The starting design was a nanobody (VHH) modelled against a bacterial putative Se/S carrier protein-like domain-containing protein, of which the target sequence may be a single domain. All structures and outcomes here are computed predictions, and none has been tested experimentally.

Target: METAEYSVVLFYSTSNALQAEKLFKKTGVAIKLIPVPRQLSSDCGICLRFDRPDEPSVKAILEKKQIEIQGIHPI

Starting nanobody: QVQLQESGGGLVQPGGSLRLSCAASGSIDDNNVFGWYRQPPGKQREWVATIDSDGDKFYADSVKGRFAISRDNAKNTVYLQMNDLKPEDTAVYYCNAGAGGIRSWGQGTQVTVSS

Computed backbone of the complex, before any changes:
């Protein structure tokens, strides 16, 4: 049995993270706001977690909607 | 519950076109999001296109400019217009639909691009 693999989107601000959450809820991508994991550093303390196989769609959505991000990282 | 049935697949020559349909029934509202995925032979299922609840459209890089997703709310049907088809587009195509993180999948329709 394989464990779930996740990645996170890091943001510059809580406002960016909340904006992104609202956007992704309209797209049907399974996401969750979580605290930024200890091994990562971000300008704000929350990030969006998503299933790693969804990364191509997550990137395409962020790019088209021009949501500014600090980065995308596996966790 | 959303129930989905794909149709429109077939055999086509390179450079040809096909239009896939995904008829949706059951509990459908304005918040439903539709997507197309494909599974090439011997490979994992990959994302192709999404139309979100606002009607915005998103595409994988490999199909951008060749494929167009659309929806007809009066018919509860989502389409994938596929133009300039290439052998690497050969796959079983699946639609899915959902809201709030719950997604239903169709049975799939085969698209084969071969000369």
């Amino acid at each position: 049995m394989e464990t779930a693999e996740y990645s996170v989107v890091l943001f510059y601000s809580t406002s960016n993270a909340l904006q992104a959450e609202k956007l992704f809820k309209k797209t049907g991508v399974a996401i969750k706001l979580i605290p930024v994991p200890r091994q990562l550093s971000s300008d704000c303390g929350i990030c969006l977690r998503f299933d790693r196989p969804d990364e191509p769609s997550v990137k395409a959505i962020l790019e088209k909607k021009q949501i500014e991000i600090q980065g995308i990282h596996p966790i | 519950q959303v129930q989905l049935q794909e149709s429109g697949g077939g055999l086509v020559q390179p450079g040809g076109s096909l239009r896939l349909s995904c008829a949706a029934s059951g509990s459908i509202d304005d918040n439903n999001v539709f997507g197309w995925y494909r599974q090439p032979p011997g490979k994992q299922r990959e994302w192709v296109a999404t139309i979100d609840s606002d009607g915005d459209k998103f595409y994988a890089d490999s199909v951008k400019g060749r494929f167009a997703i659309s929806r007809d709310n009066a018919k509860n049907t989502v389409y994938l217009q596929m133009n300039d088809l290439k052998p690497e587009d050969t796959a079983v195509y699946y639609c899915n639909a959902g809201a709030g993180g719950i997604r239903s999948w169709g049975q799939g329709t085969q698209v084969t691009v071969s000369s």

Residues are numbered sequentially along each chain, without an antibody numbering scheme. The nanobody sat across two helical stretches of the target, mostly through CDR2. On one side, its Ser53 hydrogen-bonded to the backbone of target Lys26, its Asp54 formed a salt bridge with that lysine, and its Asp52 rested on target Thr27. Val33 of CDR1 touched target Thr27 and Gly28, and Arg103 of CDR3 hydrogen-bonded to the Gly28 backbone. On the other side, binder Phe58 lay against target Ile61, Lys64 and Lys65, Asp56 paired with Lys65, and the Lys57 backbone hydrogen-bonded to Lys64. Framework Trp47 covered target Pro56, Ser57 and Ala60.

Each step mutated the template, meaning the best design so far, and was judged against it. All mutations were in the nanobody.

Step 1, D56G in CDR2, was predicted to be strongly deleterious. Asp56 had lain against target Lys65 and paired with its charge, and without it the nanobody had no reliable placement. Glycine removes the carboxylate and loosens the backbone, either of which could have mattered.

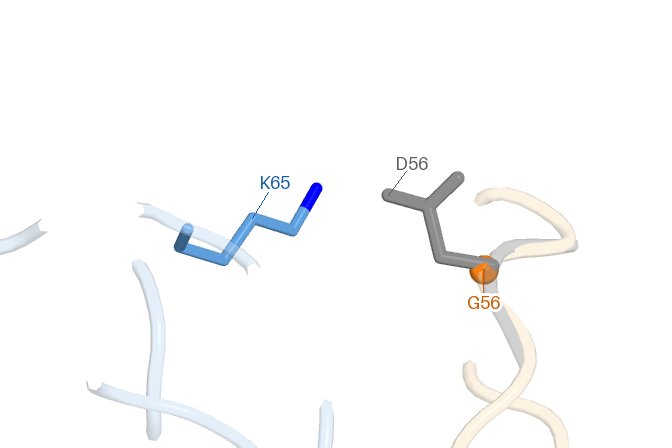
D56G near target Lys65, overlaid on the template's pose, with the old side chain in gray, the new one in orange and target residues in blue. The close-ups each come from a single predicted structure, whose polar contacts are dashed; a bond that most other predictions lack is treated as absent in the text.

Step 2 combined D52E+R103D, in CDR2 and CDR3, and was predicted to be highly deleterious. No dependable pose emerged. Glutamate lengthened the side chain that had rested on target Thr27, while aspartate could not donate the hydrogen bond Arg103 had made to the target Gly28 backbone. Either could have been responsible.

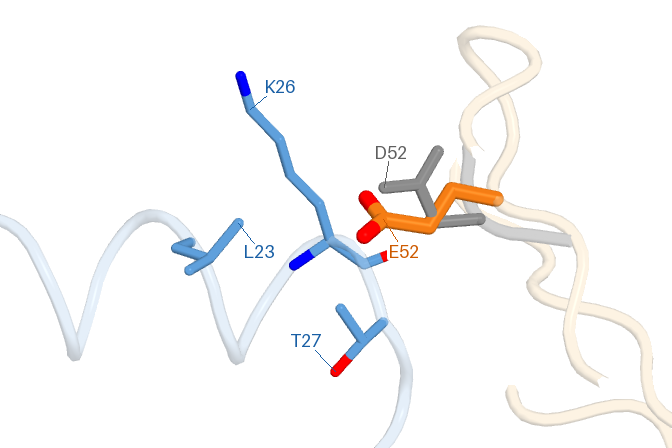
D52E overlaid on the template's pose, beside target Leu23, Lys26 and Thr27.

In step 3, F58Y+G98R was predicted to be beneficial, and it became the template. Tyr58 kept the phenylalanine's contacts with target Ile61, Lys64 and Lys65 and also reached Thr27. In CDR3, where Gly98 had made no lasting contact, Arg98 lay against target Gly28 and hydrogen-bonded to its backbone. Both mutations added contacts, so neither could claim the gain alone. The pair came out ahead even though binder Asp61 now sat near the like-charged target Glu63.

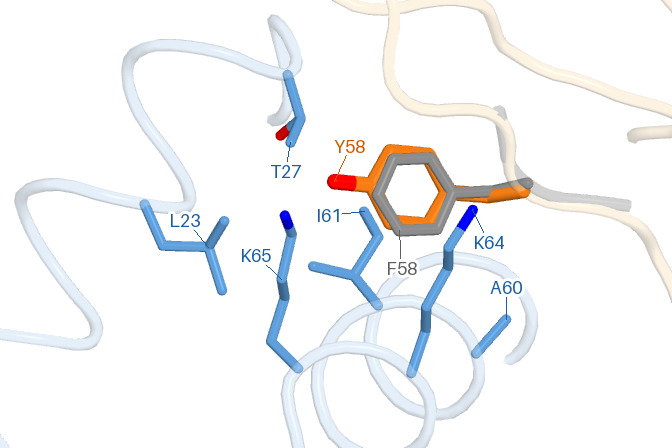
F58Y among target Leu23, Thr27, Ala60, Ile61, Lys64 and Lys65.

For step 4, D52G+D54L, the prediction was strongly deleterious. The mutations removed the side chain on target Thr27 and replaced the salt-bridge partner of target Lys26 with a hydrophobic residue. The complex no longer had a well-defined pose, perhaps because neighboring CDR2 contacts were disturbed together.

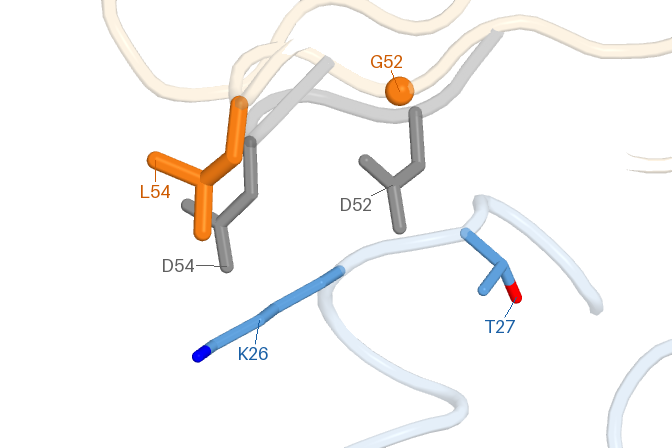
D52G+D54L overlaid on the template's pose, with target Lys26 and Thr27.

Step 5, S53K in CDR2, was predicted to be neutral, and the template stayed. Serine's hydrogen bonds to the target Lys26 backbone gave way to simple packing against that residue. The position apparently had room for a long side chain, whose packing may have offset the lost bonds.

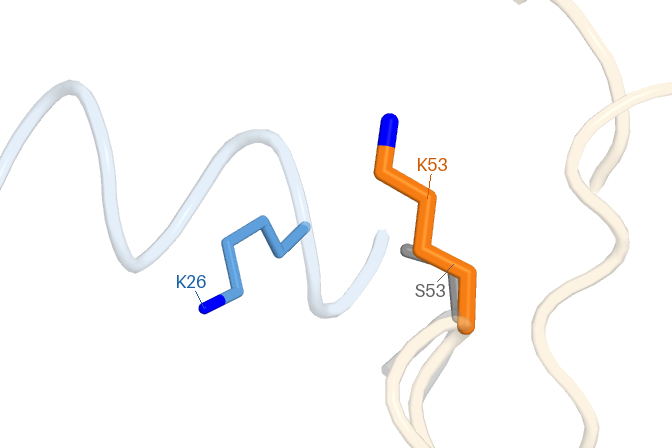
S53K next to target Lys26.

Y58D, in step 6, was predicted to be severely deleterious. The ring had spanned target Thr27, Ile61, Lys64 and Lys65, and the aspartate variant could not be placed with confidence. Although an acid might seem suited to nearby lysines, this site probably needed a broad surface against the isoleucine and the lysines' hydrocarbon stems.

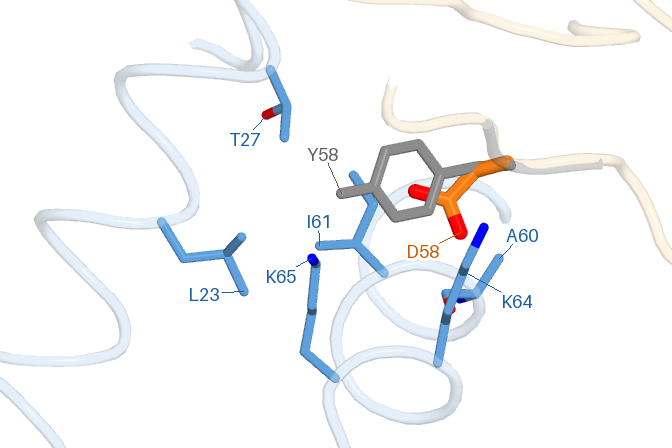
Y58D overlaid on the template's pose, facing target Thr27, Ile61, Lys64 and Lys65.

Step 7 introduced S53T, which was predicted to be beneficial and was carried forward. Thr53 kept the main-chain hydrogen bond to target Lys26, although serine's additional bond to that backbone was not seen in this model. The contacts did not explain the gain; threonine's branched side chain may have steadied the loop.

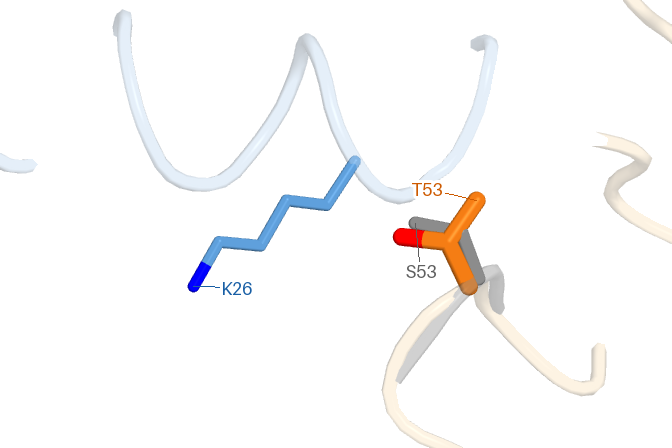
S53T beside target Lys26.

In step 8, the CDR3 pair A99R+R103S was predicted to be beneficial, giving a new template. Neither position held a stable target contact before or after, as Arg103 had already lost its original bond to target Gly28. Any effect was presumably indirect, perhaps through the shape of CDR3.

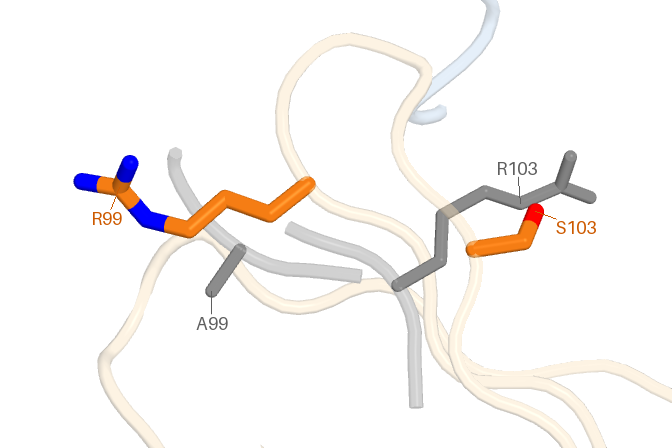
A99R+R103S, with no target residue near enough to be drawn.

Step 9, D54V+G101S, was predicted to be strongly deleterious. Binder Asp54 had packed against target Lys26 and formed a salt bridge with it, and valine did neither. Position 101 in CDR3 had no lasting contact as glycine or serine. The lost charge pair was the likelier cause, consistent with step 4, although neither step changed binder Asp54 alone.

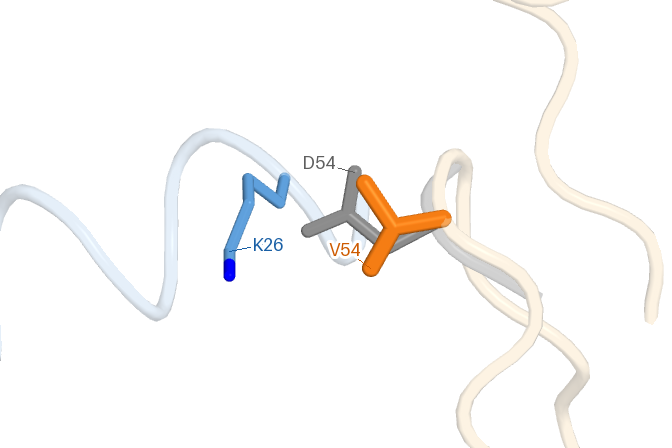
D54V beside target Lys26.

The prediction for step 10, R98Y+G101D, was deleterious. In the template, Arg98 by now formed a salt bridge with the target's own Asp54. Tyrosine preserved the packing on target Gly28 but lost that bridge, and Asp101 made no stable contact. Binder Val33 also lost touch with Gly28, and Thr53 lost a hydrogen bond that it made to the target Lys26 backbone in this template. Bulk alone seemed a poor substitute for arginine, though the added acid may have contributed.

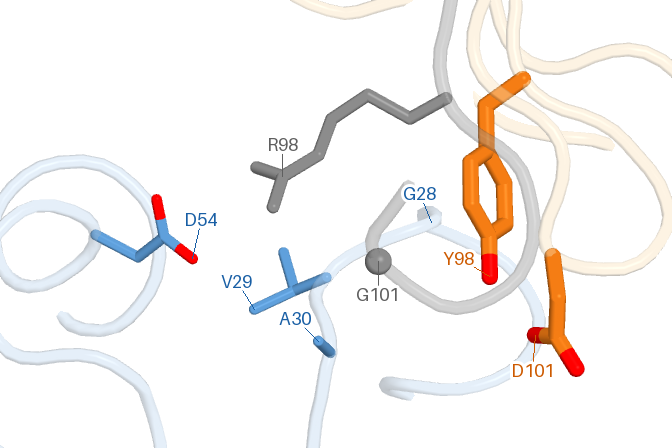
R98Y+G101D with target Gly28, Val29, Ala30 and Asp54.

Step 11 made T50D in CDR2 and was predicted to be highly deleterious. Thr50 had only grazed target Thr27, and aspartate made no consistent contact. Elsewhere, Arg98 gained a hydrogen bond to the target Thr27 backbone but lost its bridge to target Asp54, and binder Asp54 stopped packing on target Lys26. A charge at this position seemed to disturb the surrounding interface, despite how little threonine touched.

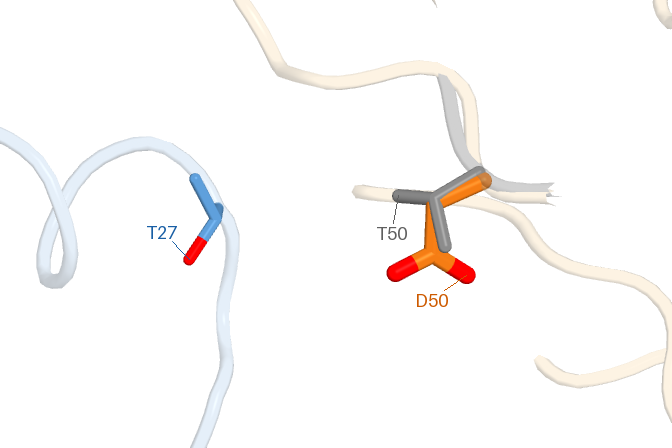
T50D near target Thr27.

K57G+Y58F, in step 12, was predicted to be deleterious. Gly57 kept the backbone hydrogen bond to target Lys64, and Phe58 touched target Ile61, Lys64 and Lys65, just as tyrosine did in this template. The contacts left the decline unexplained; a more flexible backbone or the missing hydroxyl could each have played a part.

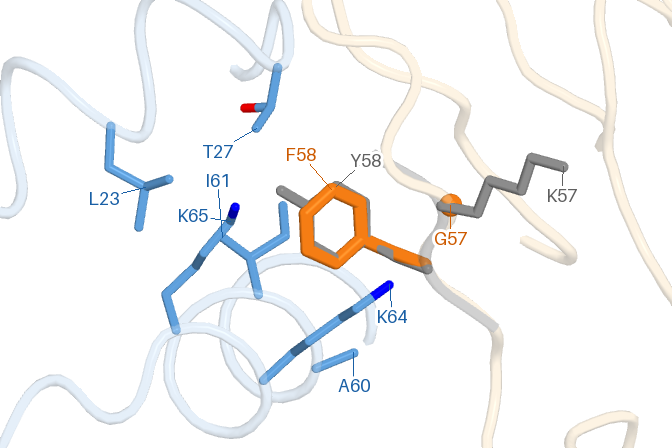
K57G+Y58F with target Thr27, Ile61, Lys64 and Lys65.

Step 13, R98A, was predicted to be deleterious. Alanine lost both the packing on target Gly28 and the salt bridge to target Asp54. The binder's Val33 also left target Gly28, its Thr53 lost a bond to the Lys26 backbone, and its Tyr58 left Lys65. As a single mutation, this isolated the value of Arg98 and suggested that it helped seat CDR1 and CDR2 as well.

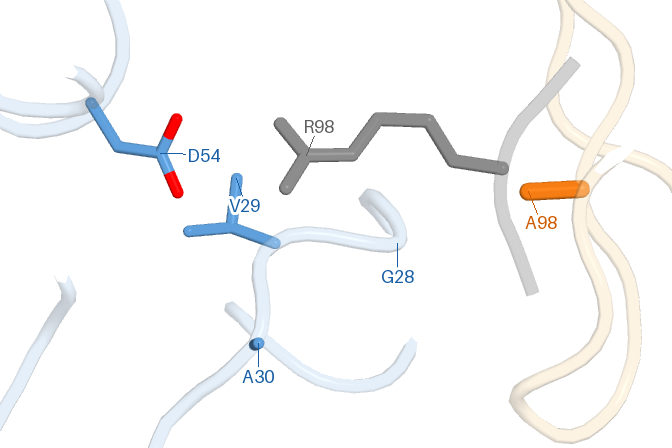
R98A with target Gly28, Val29, Ala30 and Asp54.

In step 14, D52Y+Y58N was predicted to be severely deleterious, and no trustworthy pose remained. A bulky ring replaced the small residue on target Thr27, while a short amide replaced the ring on target Ile61, Lys64 and Lys65. Given step 6, losing the aromatic at 58 may have been enough, though crowding at 52 was also possible.

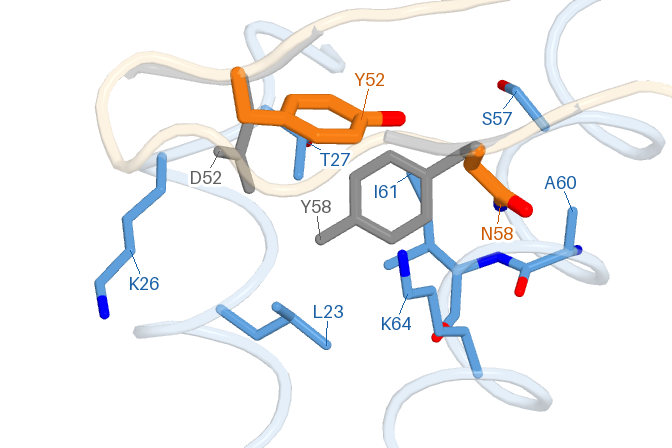
D52Y+Y58N overlaid on the template's pose, with target Lys26, Thr27, Ile61 and Lys64.

Step 15 paired D52N+R98D, for which the prediction was strongly deleterious. The nanobody had no convincing position on the target. Asparagine was a modest change beside target Thr27, whereas Asp98 put a negative charge where arginine had paired with target Asp54. Repulsion would explain a larger penalty than R98A gave, but the effect of D52N could not be separated.

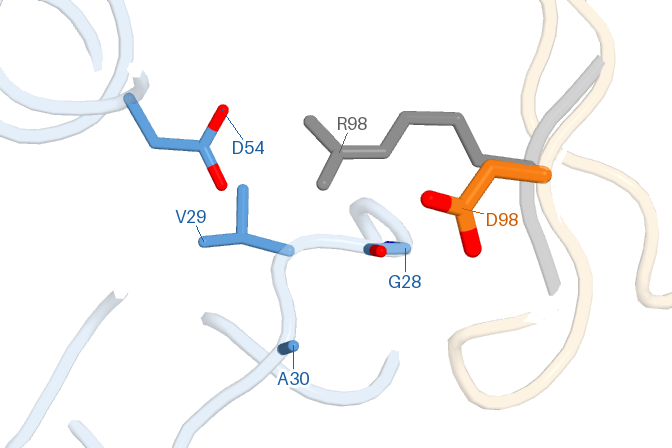
R98D overlaid on the template's pose, with target Gly28, Val29, Ala30 and Asp54.

V33K in CDR1, step 16, was predicted to be deleterious. Lysine kept valine's contacts with target Thr27 and Gly28, added Lys26 and hydrogen-bonded to the Lys25 backbone. Binder Asp52 gained contact with target Lys26, Tyr58 regained Thr27, and Asp61 moved clear of Glu63, while Thr53 lost a bond to the Lys26 backbone. More contacts did not make a better design, possibly because a long cationic side chain fitted poorly beside two target lysines.

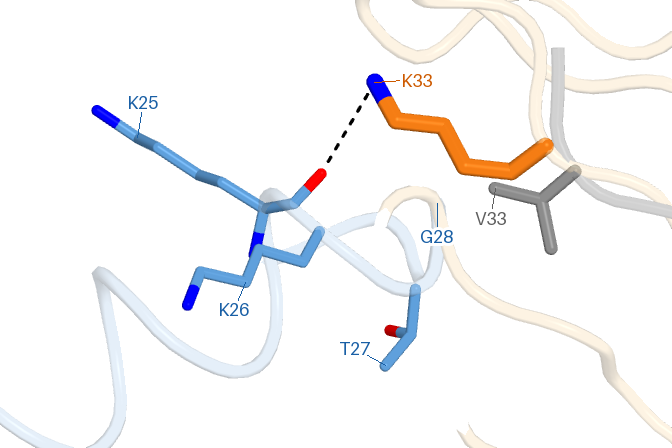
V33K with target Lys25, Lys26, Thr27 and Gly28.

Step 17, D56G+G101S, was predicted to be strongly deleterious. Gly56 lost the salt bridge to target Lys65 and made no stable contact in its place, while Ser101 merely brushed target Ala30. Since D56G alone had been very costly in step 1, the intervening mutations had apparently not made Asp56 dispensable.

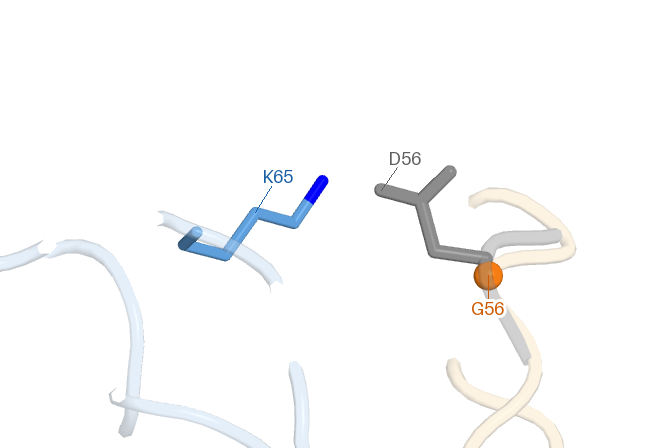
D56G near target Lys65.

In step 18, V33A was predicted to be beneficial and was adopted as the template. Alanine kept the contact with target Thr27 and gave up Gly28. Binder Asp52 and Thr53 both gained packing against target Lys26, and binder Asp61 was no longer close to target Glu63. The smaller side chain may have let CDR2 settle more snugly, without the bulk and charge that lysine had brought.

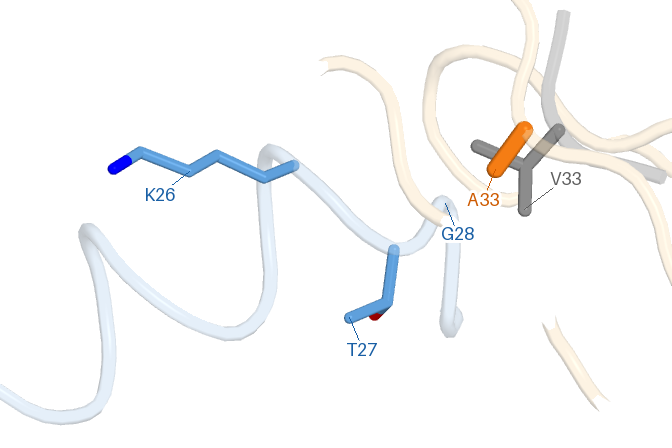
V33A with target Lys26, Thr27 and Gly28.

Step 19, D52S, was predicted to be neutral, leaving the template unchanged. Serine touched target Lys26 and Thr27 just as aspartate had. This suggested that a small polar side chain sufficed at 52 and that its charge mattered little. The earlier substitutions here had all come with a second mutation, so their penalties could not be assigned to this position.

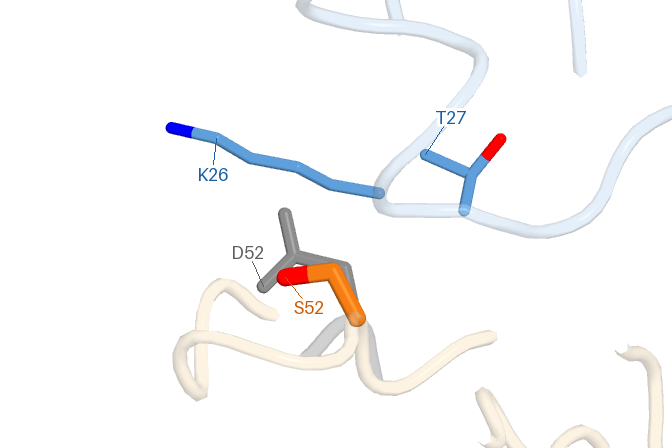
D52S beside target Lys26 and Thr27.

The best design was the template from step 18, carrying V33A+S53T+F58Y+G98R+A99R+R103S. It was predicted to be far better than the starting design, with a confidently modelled interface.

Final nanobody: QVQLQESGGGLVQPGGSLRLSCAASGSIDDNNAFGWYRQPPGKQREWVATIDTDGDKYYADSVKGRFAISRDNAKNTVYLQMNDLKPEDTAVYYCNARRGGISSWGQGTQVTVSS

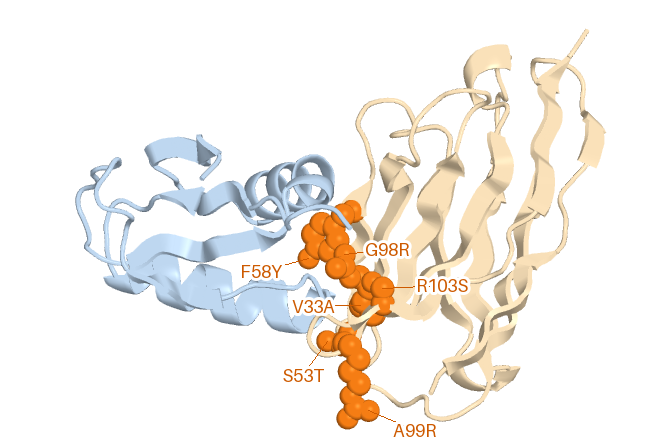
The final complex, with the target in pale blue, the nanobody in pale orange and the side chains that differ from the start as orange spheres.

Overall, the predictions favored a binder that paired with the target's charges around an aromatic contact. In CDR2, that meant Asp56 against target Lys65 and, on less direct evidence, Asp54 against target Lys26. It also meant a ring at 58, tyrosine in the best design, over target Ile61, Lys64 and Lys65. In CDR3, Arg98 was favored for its salt bridge to target Asp54 and its contacts with target Gly28. Binder Trp47, on target Pro56, Ser57 and Ala60, remained in the interface but was never varied.

Near target Lys26 and Thr27, the predictions favored compact side chains: alanine at 33, aspartate or serine at 52, and threonine at 53. Backbone hydrogen bonds completed the interface, from binder Thr53 to target Lys26, Lys57 to Lys64, and Gly101 to Gly28. Every variant that replaced glycine at 57's neighbor position 56 with no acid, or replaced Gly101, fared poorly, although Gly101 was never changed alone. The predictions argued against removing either lysine-pairing aspartate, putting a short polar residue at 58, placing an acid at 50 or 98, or introducing lysine at 33.